# Fitting an antibody Fv to a helix and loop patch on SdpR

A loop aspartate stands out in this site on the transcriptional repressor SdpR: both chains of the starting antibody converge on it. A tryptophan lies to one side, and an arginine and a methionine to the other.

Target sequence: MNALFKALSHPVRRRIIAMLRAGPLASGDIAAGFDMSWPTITGHLNALKEAGLVSPEREGQTIRYRLEISAVEEAMAFLMDIAGTGETAQVLPVAQKEPRR

Starting Fv: VH: EVQLLESGGGLVQPGGSLRLSCAASGFTFSKYAMSWVRQAPGKGLEWVSSIDDDEDDIYYADSVKGRFTISRDNSKNTLYLQMNSLRAEDTAVYYCARYHNVGGIPSVAMSVWGQGTTVTVSS VL: QAVLTQPASLSASPGASASLTCTLRSGLRVRYRLFYWYQQKPGSPPQYLLRYLDDYDKQQGSGVPSRFSGSKDASANAGILLISGLQSEDEADYYCMIKLDYGLVFGGGTKLTVL

Predicted structure:
């Protein structure tokens, strides 16, 4: 849980997550959307992978990253629990509103 | 005030070698990633190689891998390109370029360019 | 197949607008991809103009007039450089650039003539 929230604290990593909502992407396609160096993007991908938010999958000779929605659901469930709400709890705006691309 | 000045171009035979230099001034050279970009006569731009500020990350275009070596000397504010096993298709103007530094994070936008140095590979 | 395809030339009148296209090869998509644009006048080095991802993530180069802007045409799988209010000094070669495979790739360039 601590690694997950630490990974989500960085705006670049939140944007990578937003990109992956539409489906898996190769690391090169992820990096192509950022105006920063390749090692910087690789570092962010590794941080997301270590937090369980993304996972690599091989498609032939290509490695693609996919979003692990279950990790996001765990964070949401935790935040709902600490808000002290019941199982019909109001959906707090703790679920991030992501700009459409 | 910010300037990049390339030198070391010239005429060389195929299979020969040249070393290009790029003298930087007017900025903290050691804080910026650098690049070489070439342009053959009458042709478009081609990225050649990049090196980060601390020399840990070096990248080459496939067309020059194994033949060219990028390096820098931060104490001399100088970028280098060692070109070996030169071919006719390496004939070009070679530009030194500085990547932009957005909020202390290196960017791949090349915001400062030198005037270029000409390399001619001919028999 | 070239990674980026630009038309070799384009002409437009002073005061008009020009739309310079940069088409990705099949298998690459414009969505979530940054396009970088450079201007080169004869006898001079290139000059950075701008980068464009979308209307919320774009950057104008230092000193570049606001009449230069970026956009995309998803149906054409292309990045676009828009130049409005064309002036004679806009006559130049224009290059797009993207990141690909741990490197940078330029398009072949478009020569813009202002008649």
């Amino acid at each position: 849980m601590n690694a997950l929230f630490k990974a989500l604290s960085h705006p670049v990593r939140r944007r990578i997550i937003a990109m992956l909502r539409a489906g898996p992407l190769a690391s090169g396609d992820i990096a192509a959307g950022f105006d920063m160096s390749w090692p910087t993007i690789t570092g962010h991908l590794n941080a997301l992978k270590e937090a369980g938010l993304v996972s690599p999958e091989r498609e032939g000779q290509t490695i693609r990253y996919r979003l692990e929605i279950s990790a996001v659901e765990e964070a949401m469930a935790f935040l709902m629990d600490i808000a002290g709400t019941g199982e019909t709890a109001q959906v707090l705006p703790v679920a991030q509103k992501e700009p459409r691309r | 005030e910010v300037q990049l000045l390339e030198s070391g171009g010239g005429l060389v035979q195929p299979g020969g070698s040249l070393r290009l230099s790029c003298a930087a001034s007017g900025f903290t050279f050691s804080k910026y990633a650098m690049s070489w970009v070439r342009q053959a006569p009458g042709k478009g731009l081609e990225w050649v190689s990049s090196i980060d500020d601390d020399e840990d990350d070096i990248y080459y275009a496939d067309s020059v891998k194994g033949r060219f070596t990028i390096s820098r000397d931060n104490s001399k504010n100088t970028l280098y390109l060692q070109m070996n096993s030169l071919r006719a298709e390496d004939t070009a103007v070679y530009y030194c370029a500085r990547y932009h530094n957005v909020g202390g994070i290196p960017s791949v936008a090349m915001s400062v360019w030198g005037q270029g140095t000409t390399v001619t590979v001919s028999s | 197949q070239a990674v980026l395809t630009q038309p070799a030339s384009l002409s437009a009148s002073p005061g008009a607008s020009a739309s310079l296209t940069c088409t990705l090869r099949s298998g690459l998509r414009v969505r979530y991809r940054l396009f970088y644009w450079y201007q080169q006048k004869p006898g001079s080095p290139p000059q950075y103009l701008l980068r464009y991802l979308d209307d919320y993530d774009k950057q104008q180069g230092s000193g570049v007039p606001s009449r230069f802007s970026g956009s995309k045409d998803a149906s054409a799988n292309a990045g676009i450089l828009l130049i409005s209010g064309l002036q004679s000094e806009d006559e130049a070669d224009y290059y797009c650039m993207i990141k690909l495979d741990y490197g940078l790739v330029f398009g072949g360039g478009t020569k813009l003539t202002v008649l």

All structures and binding effects here are computed rather than measured. Binder residues carry HC (heavy chain) or LC (light chain), and unprefixed residues belong to the target. Numbering is sequential along each chain, not by an antibody scheme. Each mutant is built on the reference, meaning the best design so far.

## The Trp38 and Arg15 flanks

For HC Tyr59Val with LC Arg31Glu and LC Gly103Leu, the prediction is a loss of binding relative to the starting reference. HC Tyr59 rests against Trp38, LC Gly103 grazes it, and LC Arg31 has no stable contact. Valine probably covers the indole less well, but the mutant has no reliable pose to check this against.

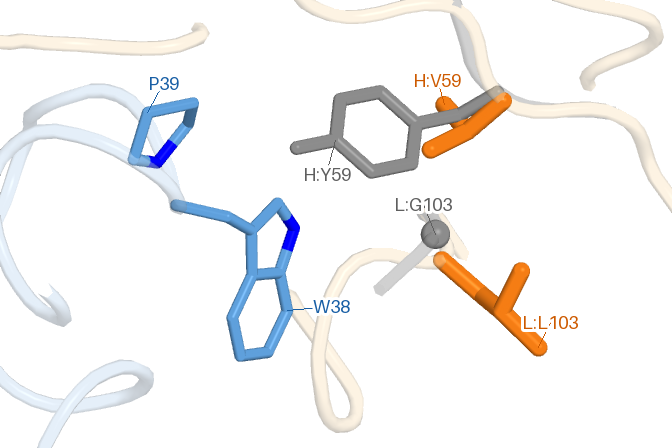
HC Tyr59Val and LC Gly103Leu are overlaid on the reference pose near Trp38 and Pro39, with old side chains gray, new ones orange and target residues blue. Each close-up shows one of several predicted models, with close polar atoms joined by dashes; the text goes by what most predictions agree on, which may be fewer bonds.

The LC Tyr36Ile, LC Tyr102Gly mutant is predicted to engage SdpR less strongly than the reference. LC Tyr36 hydrogen-bonds to Asp35, and LC Tyr102 lies against Trp38. The new placement is uncertain, but isoleucine lacks the hydroxyl and glycine has no ring to offer.

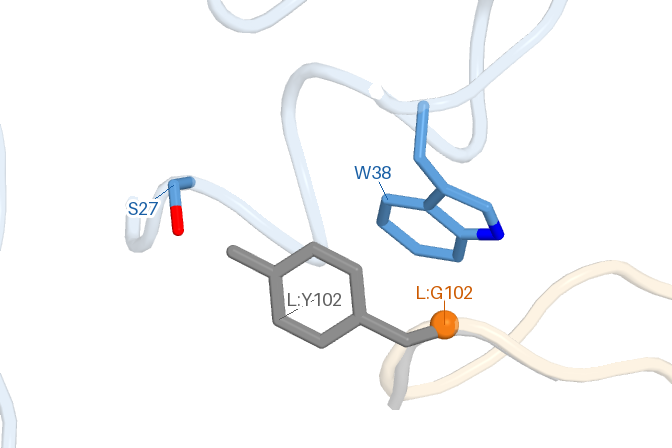
LC Tyr102Gly is overlaid on the reference pose beside Ser27 and Trp38.

Here HC Tyr59Thr, LC Leu53Ile and LC Asp57Glu together lower predicted binding. In the reference, LC Asp57 forms a salt bridge with Arg15, which LC Leu53 brushes. Glutamate keeps the charge but changes the reach, while threonine removes a ring from beside Trp38. Either could matter, and no dependable pose emerges.

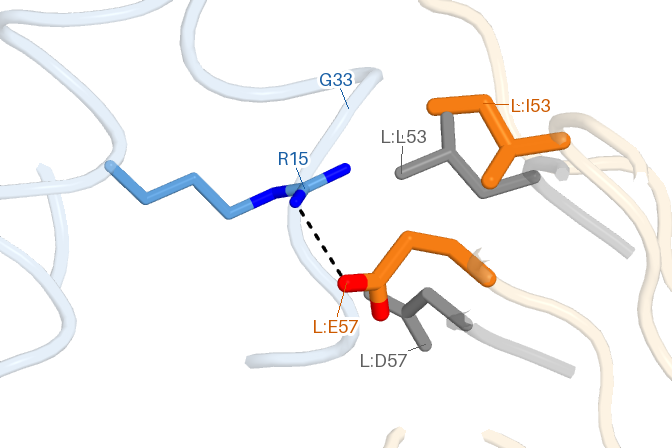
LC Leu53Ile and LC Asp57Glu appear with Arg15 and Gly33.

With LC Lys99Tyr and LC Tyr102Trp, the Fv is expected to bind less tightly than the reference. Both original residues touch Trp38, and LC Lys99 hydrogen-bonds to the backbone of Ala31, Phe34 and Met36. The mutant cannot be placed confidently, but tyrosine is unlikely to replace an ammonium group serving several carbonyls. The starting design remains the reference.

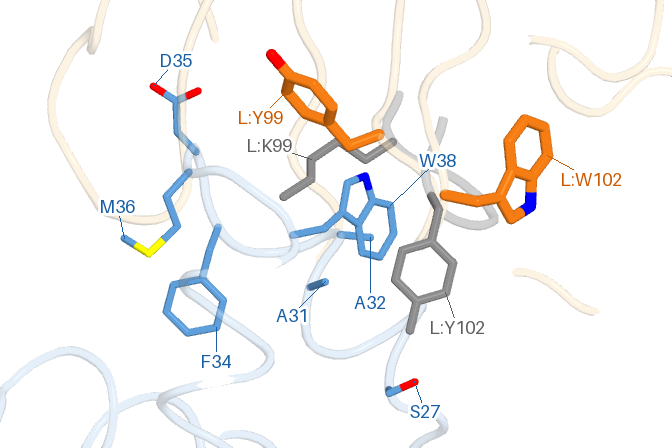
LC Lys99Tyr and LC Tyr102Trp are overlaid on the reference pose near Ala31, Phe34, Met36 and Trp38.

## The Asp35 loop and its neighboring helices

For HC Ser107His with LC Leu34Met, the computed result is a gain in binding. In CDR-H3, histidine keeps serine's hydrogen bond to Asp35 and adds packing against Asp35 and Met36. In CDR-L1, methionine retains the backbone bond to Ala32 and the contacts with Gly33 and Phe34, but leaves Asp35. Nearby, HC Ile105 now meets Met36 and Thr40, and the HC Ala109 backbone bonds to Asp35. A better-seated CDR-H3 may explain the gain, and both substitutions carry forward.

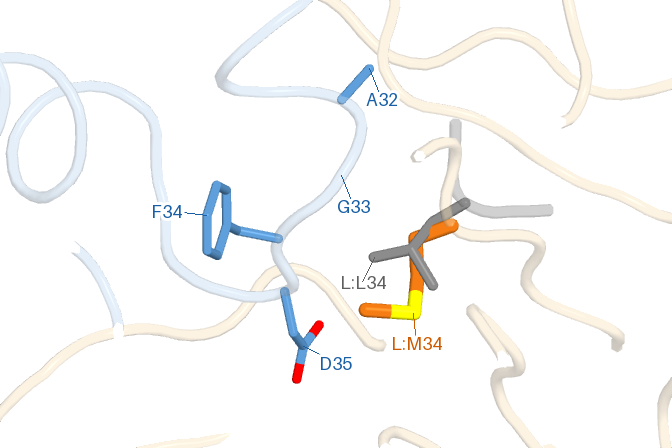
LC Leu34Met is shown with Ala32, Gly33, Phe34 and Asp35.

The HC His107Val, LC Lys99Trp mutant is modelled as engaging far less strongly than the new reference. Valine cannot make histidine's hydrogen bond to Asp35, and tryptophan puts a bulky ring where lysine bonds to the target backbone. With no trustworthy pose, these explanations remain inferences.

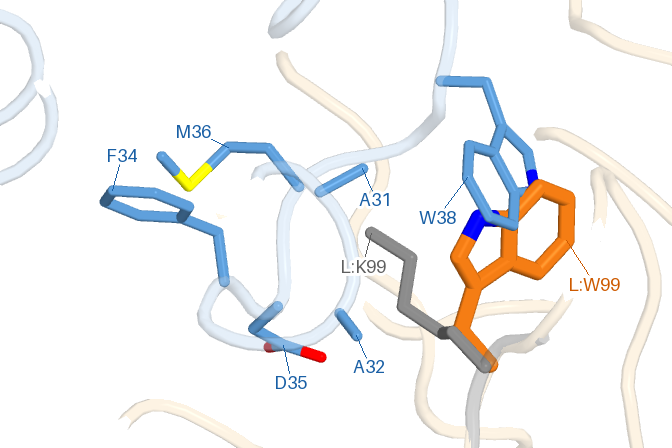
LC Lys99Trp is overlaid on the reference pose near Ala31, Phe34, Met36 and Trp38.

Pairing LC Leu53Tyr with LC Asp57Gln sharply lowers predicted binding. In the reference, these CDR-L2 residues hold Arg15, leucine by packing and aspartate by charge. Neutral glutamine cannot form the salt bridge and tyrosine may crowd the arginine, though the mutant's geometry is unresolved.

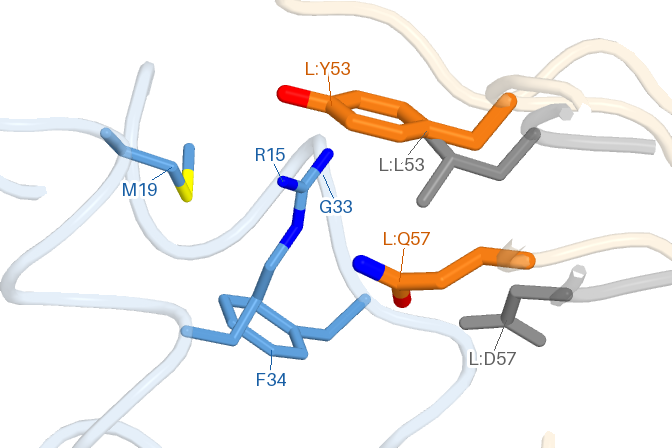
LC Asp57Gln and LC Leu53Tyr appear with Arg15, Met19, Gly33 and Phe34.

With HC Ala109Arg and LC Tyr56Ser, the Fv is expected to bind more tightly than the reference. Arginine keeps alanine's backbone hydrogen bond to Asp35 and adds a salt bridge, giving the carboxylate another positive partner alongside framework residue LC Arg51. LC position 56 makes no lasting contact before or after. The salt bridge is the likelier cause, although it is not tested alone. Both substitutions join the reference.

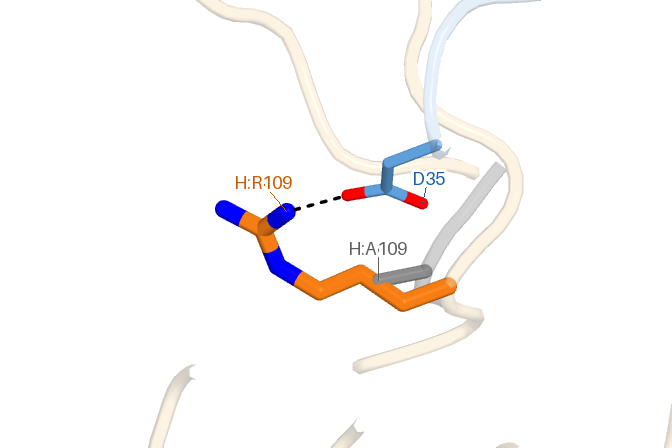
HC Ala109Arg is shown with Asp35.

## CDR-H3, CDR-L1 and the Trp38 edge

For HC Pro106Leu, HC His107Ser and LC Tyr32Gly, the prediction is a large loss of binding. Leucine loses proline's backbone bond to Ser37, and serine bonds to Asp35 without histidine's packing. Glycine gives up tyrosine's contact with Met19 and its backbone bond to Gly33. Backbone bonds from HC Val108 and HC Arg109 to Asp35 also go, suggesting that CDR-H3 loosens.

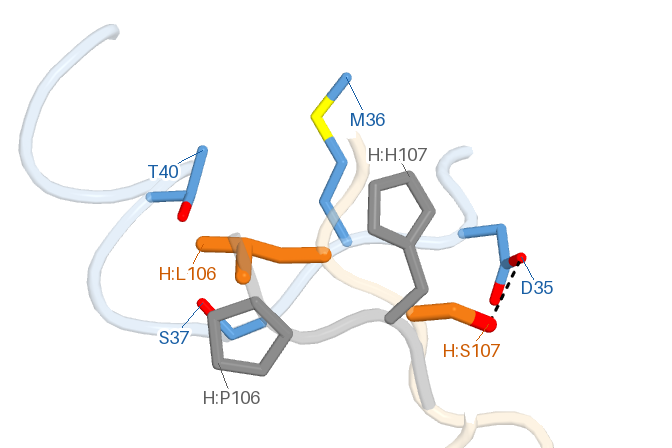
HC Pro106Leu and HC His107Ser appear with Asp35, Met36, Ser37 and Thr40.

The mutant with just HC His107Ser and LC Tyr32Gly is also predicted to engage far less strongly than the reference. The Gly33 bond survives, but the two rings' packing is gone, along with the same backbone bonds to Asp35 and the HC Tyr59 contact with Trp38. A large drop therefore does not require changing the proline.

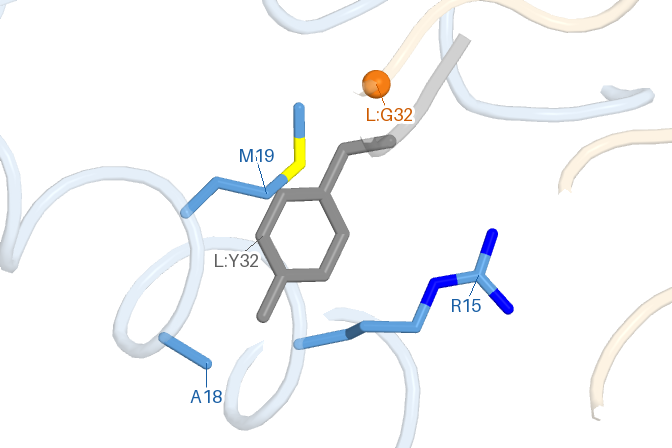
LC Tyr32Gly is shown with Arg15, Ala18 and Met19.

Here HC His107Ser with LC Asp101Gly lowers modelled binding. LC position 101 only skims the target near Trp38 in either form. Serine again keeps the Asp35 hydrogen bond but sheds packing, and HC Ile105 loses Met36 and Thr40, which points toward CDR-H3 as the cause.

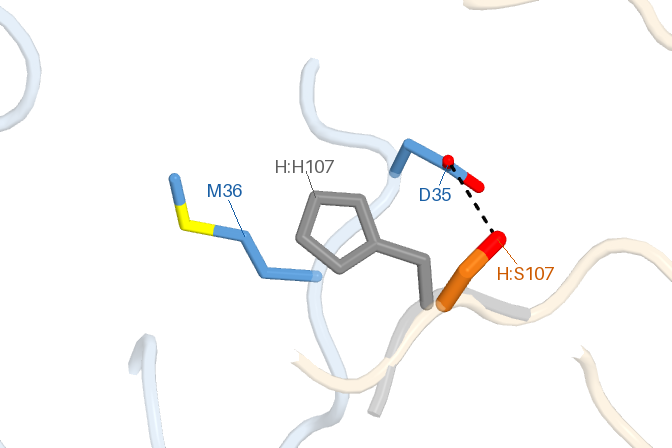
HC His107Ser is shown with Asp35 and Met36.

With HC Asp52Met and HC His107Ser, the Fv is expected to bind less tightly than the reference. HC position 52 trades a glancing contact with Pro39 for one with Ser37. Histidine's packing disappears, as do the HC Ile105 contacts and a backbone bond from HC Val108 to Asp35. LC Met34 gains contact with Asp35, apparently without compensating.

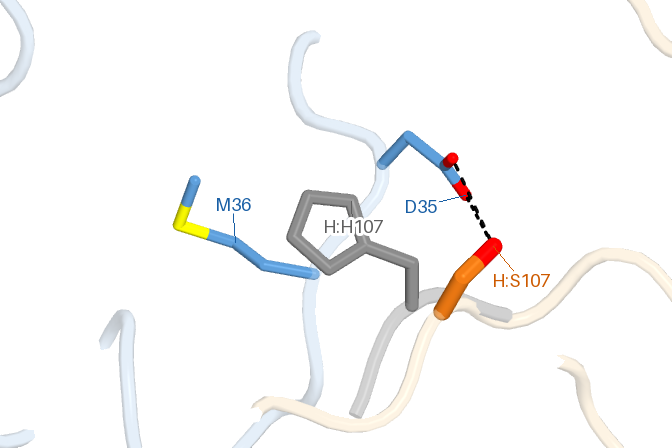
HC His107Ser appears beside Asp35 and Met36.

For HC Asp52Met, LC Arg29Ser and LC Asp101Gly, the computed result is a gain in binding over the reference. Methionine now packs against Pro39, a nonpolar surface that plausibly suits it better than aspartate. Glycine makes a backbone hydrogen bond to Trp38, perhaps by letting CDR-L3 adjust. LC position 29 has no stable contact either way.

Elsewhere, HC Val108 meets Ser37, LC Tyr32 meets Arg15 and LC Tyr102 meets Gly28, while LC Arg33 loses its Asp29 salt bridge and Ala32 contact. All three substitutions carry forward and share the credit. Two appeared in the preceding mutants, which suggests that HC His107Ser was the liability there.

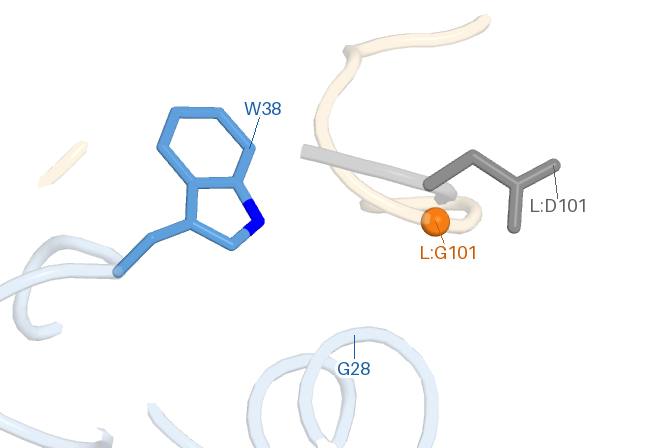
LC Asp101Gly is shown with Gly28 and Trp38.

The HC Pro106Leu, HC His107Ser mutant is predicted to engage less strongly than this updated reference. Leucine preserves the Ser37 backbone bond. The reference histidine now packs against Asp35 and Met36 without a hydrogen bond. Serine restores that bond but loses the packing, and HC Ile105 and HC Val108 shed contacts. Shape seems to matter more here than hydrogen bonding.

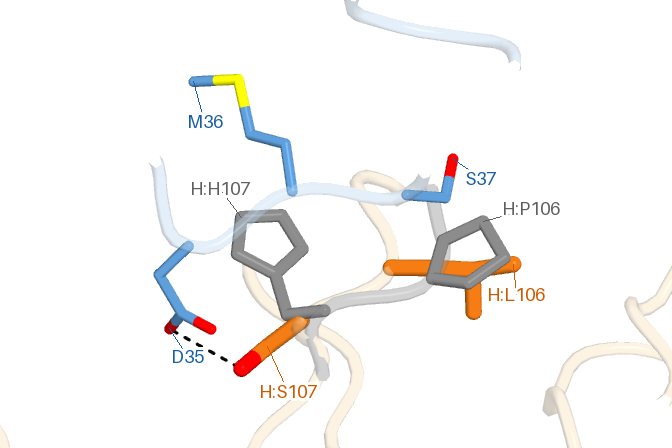
HC Pro106Leu and HC His107Ser appear with Asp35, Met36 and Ser37.

On this reference, HC His107Ser with LC Tyr32Gly greatly lowers predicted binding. Hydrogen bonds from these positions to Asp35 and Gly33 are present, but histidine's packing and tyrosine's cover over Arg15 and Met19 are gone. LC Leu53 also loses Arg15. Every mutant containing LC Tyr32Gly suffers a large drop, which implicates that ring, though it is never removed alone.

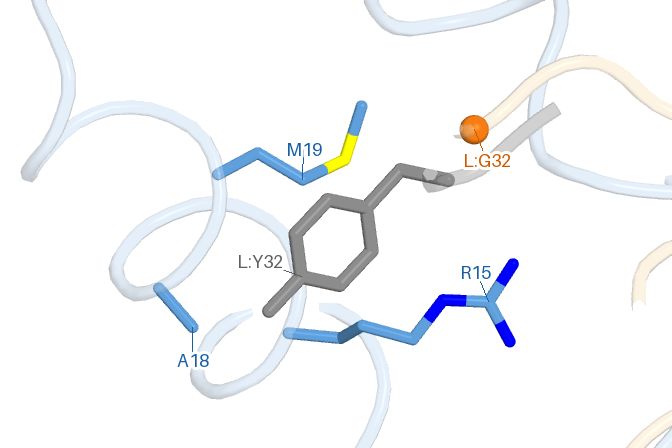
LC Tyr32Gly appears beside Arg15, Ala18 and Met19.

## The whole interface

The best design carries HC Asp52Met, HC Ser107His and HC Ala109Arg, plus LC Arg29Ser, LC Leu34Met, LC Tyr56Ser and LC Asp101Gly. It is predicted to bind far better than the start, with moderate confidence in the modelled interface.

Final Fv: VH: EVQLLESGGGLVQPGGSLRLSCAASGFTFSKYAMSWVRQAPGKGLEWVSSIMDDEDDIYYADSVKGRFTISRDNSKNTLYLQMNSLRAEDTAVYYCARYHNVGGIPHVRMSVWGQGTTVTVSS VL: QAVLTQPASLSASPGASASLTCTLRSGLSVRYRMFYWYQQKPGSPPQYLLRYLDDSDKQQGSGVPSRFSGSKDASANAGILLISGLQSEDEADYYCMIKLGYGLVFGGGTKLTVL

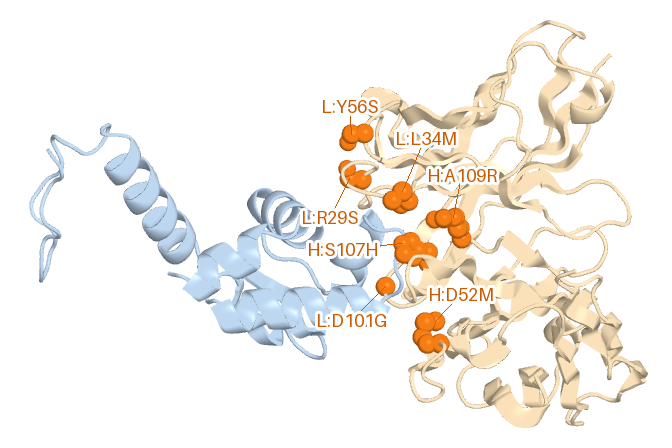
The final complex shows SdpR in pale blue and the Fv in pale orange, with side chains that differ from the start as orange spheres.

The predictions favor surrounding Asp35 with positive charges and hydrogen-bond donors: HC Arg109, LC Arg51, LC Tyr36 and the CDR-H3 backbone. Beside them, they favor the HC His107 ring against Asp35 and Met36, and LC Lys99 against the target backbone.

On one flank, the preferred arrangement has HC Tyr59 and LC Tyr102 on Trp38, a small LC Gly101 alongside, and nonpolar HC Met52 on Pro39. On the other, it has acidic LC Asp57 and aliphatic LC Leu53 at Arg15, with LC Tyr32 covering Arg15 and Met19.

Since substitutions always come in groups, the cautions are inferences too. The predictions disfavor shrinking these contact rings, replacing LC Lys99 with an aromatic residue, disturbing the pair at Arg15, and trading packing at HC position 107 for a hydrogen bond alone.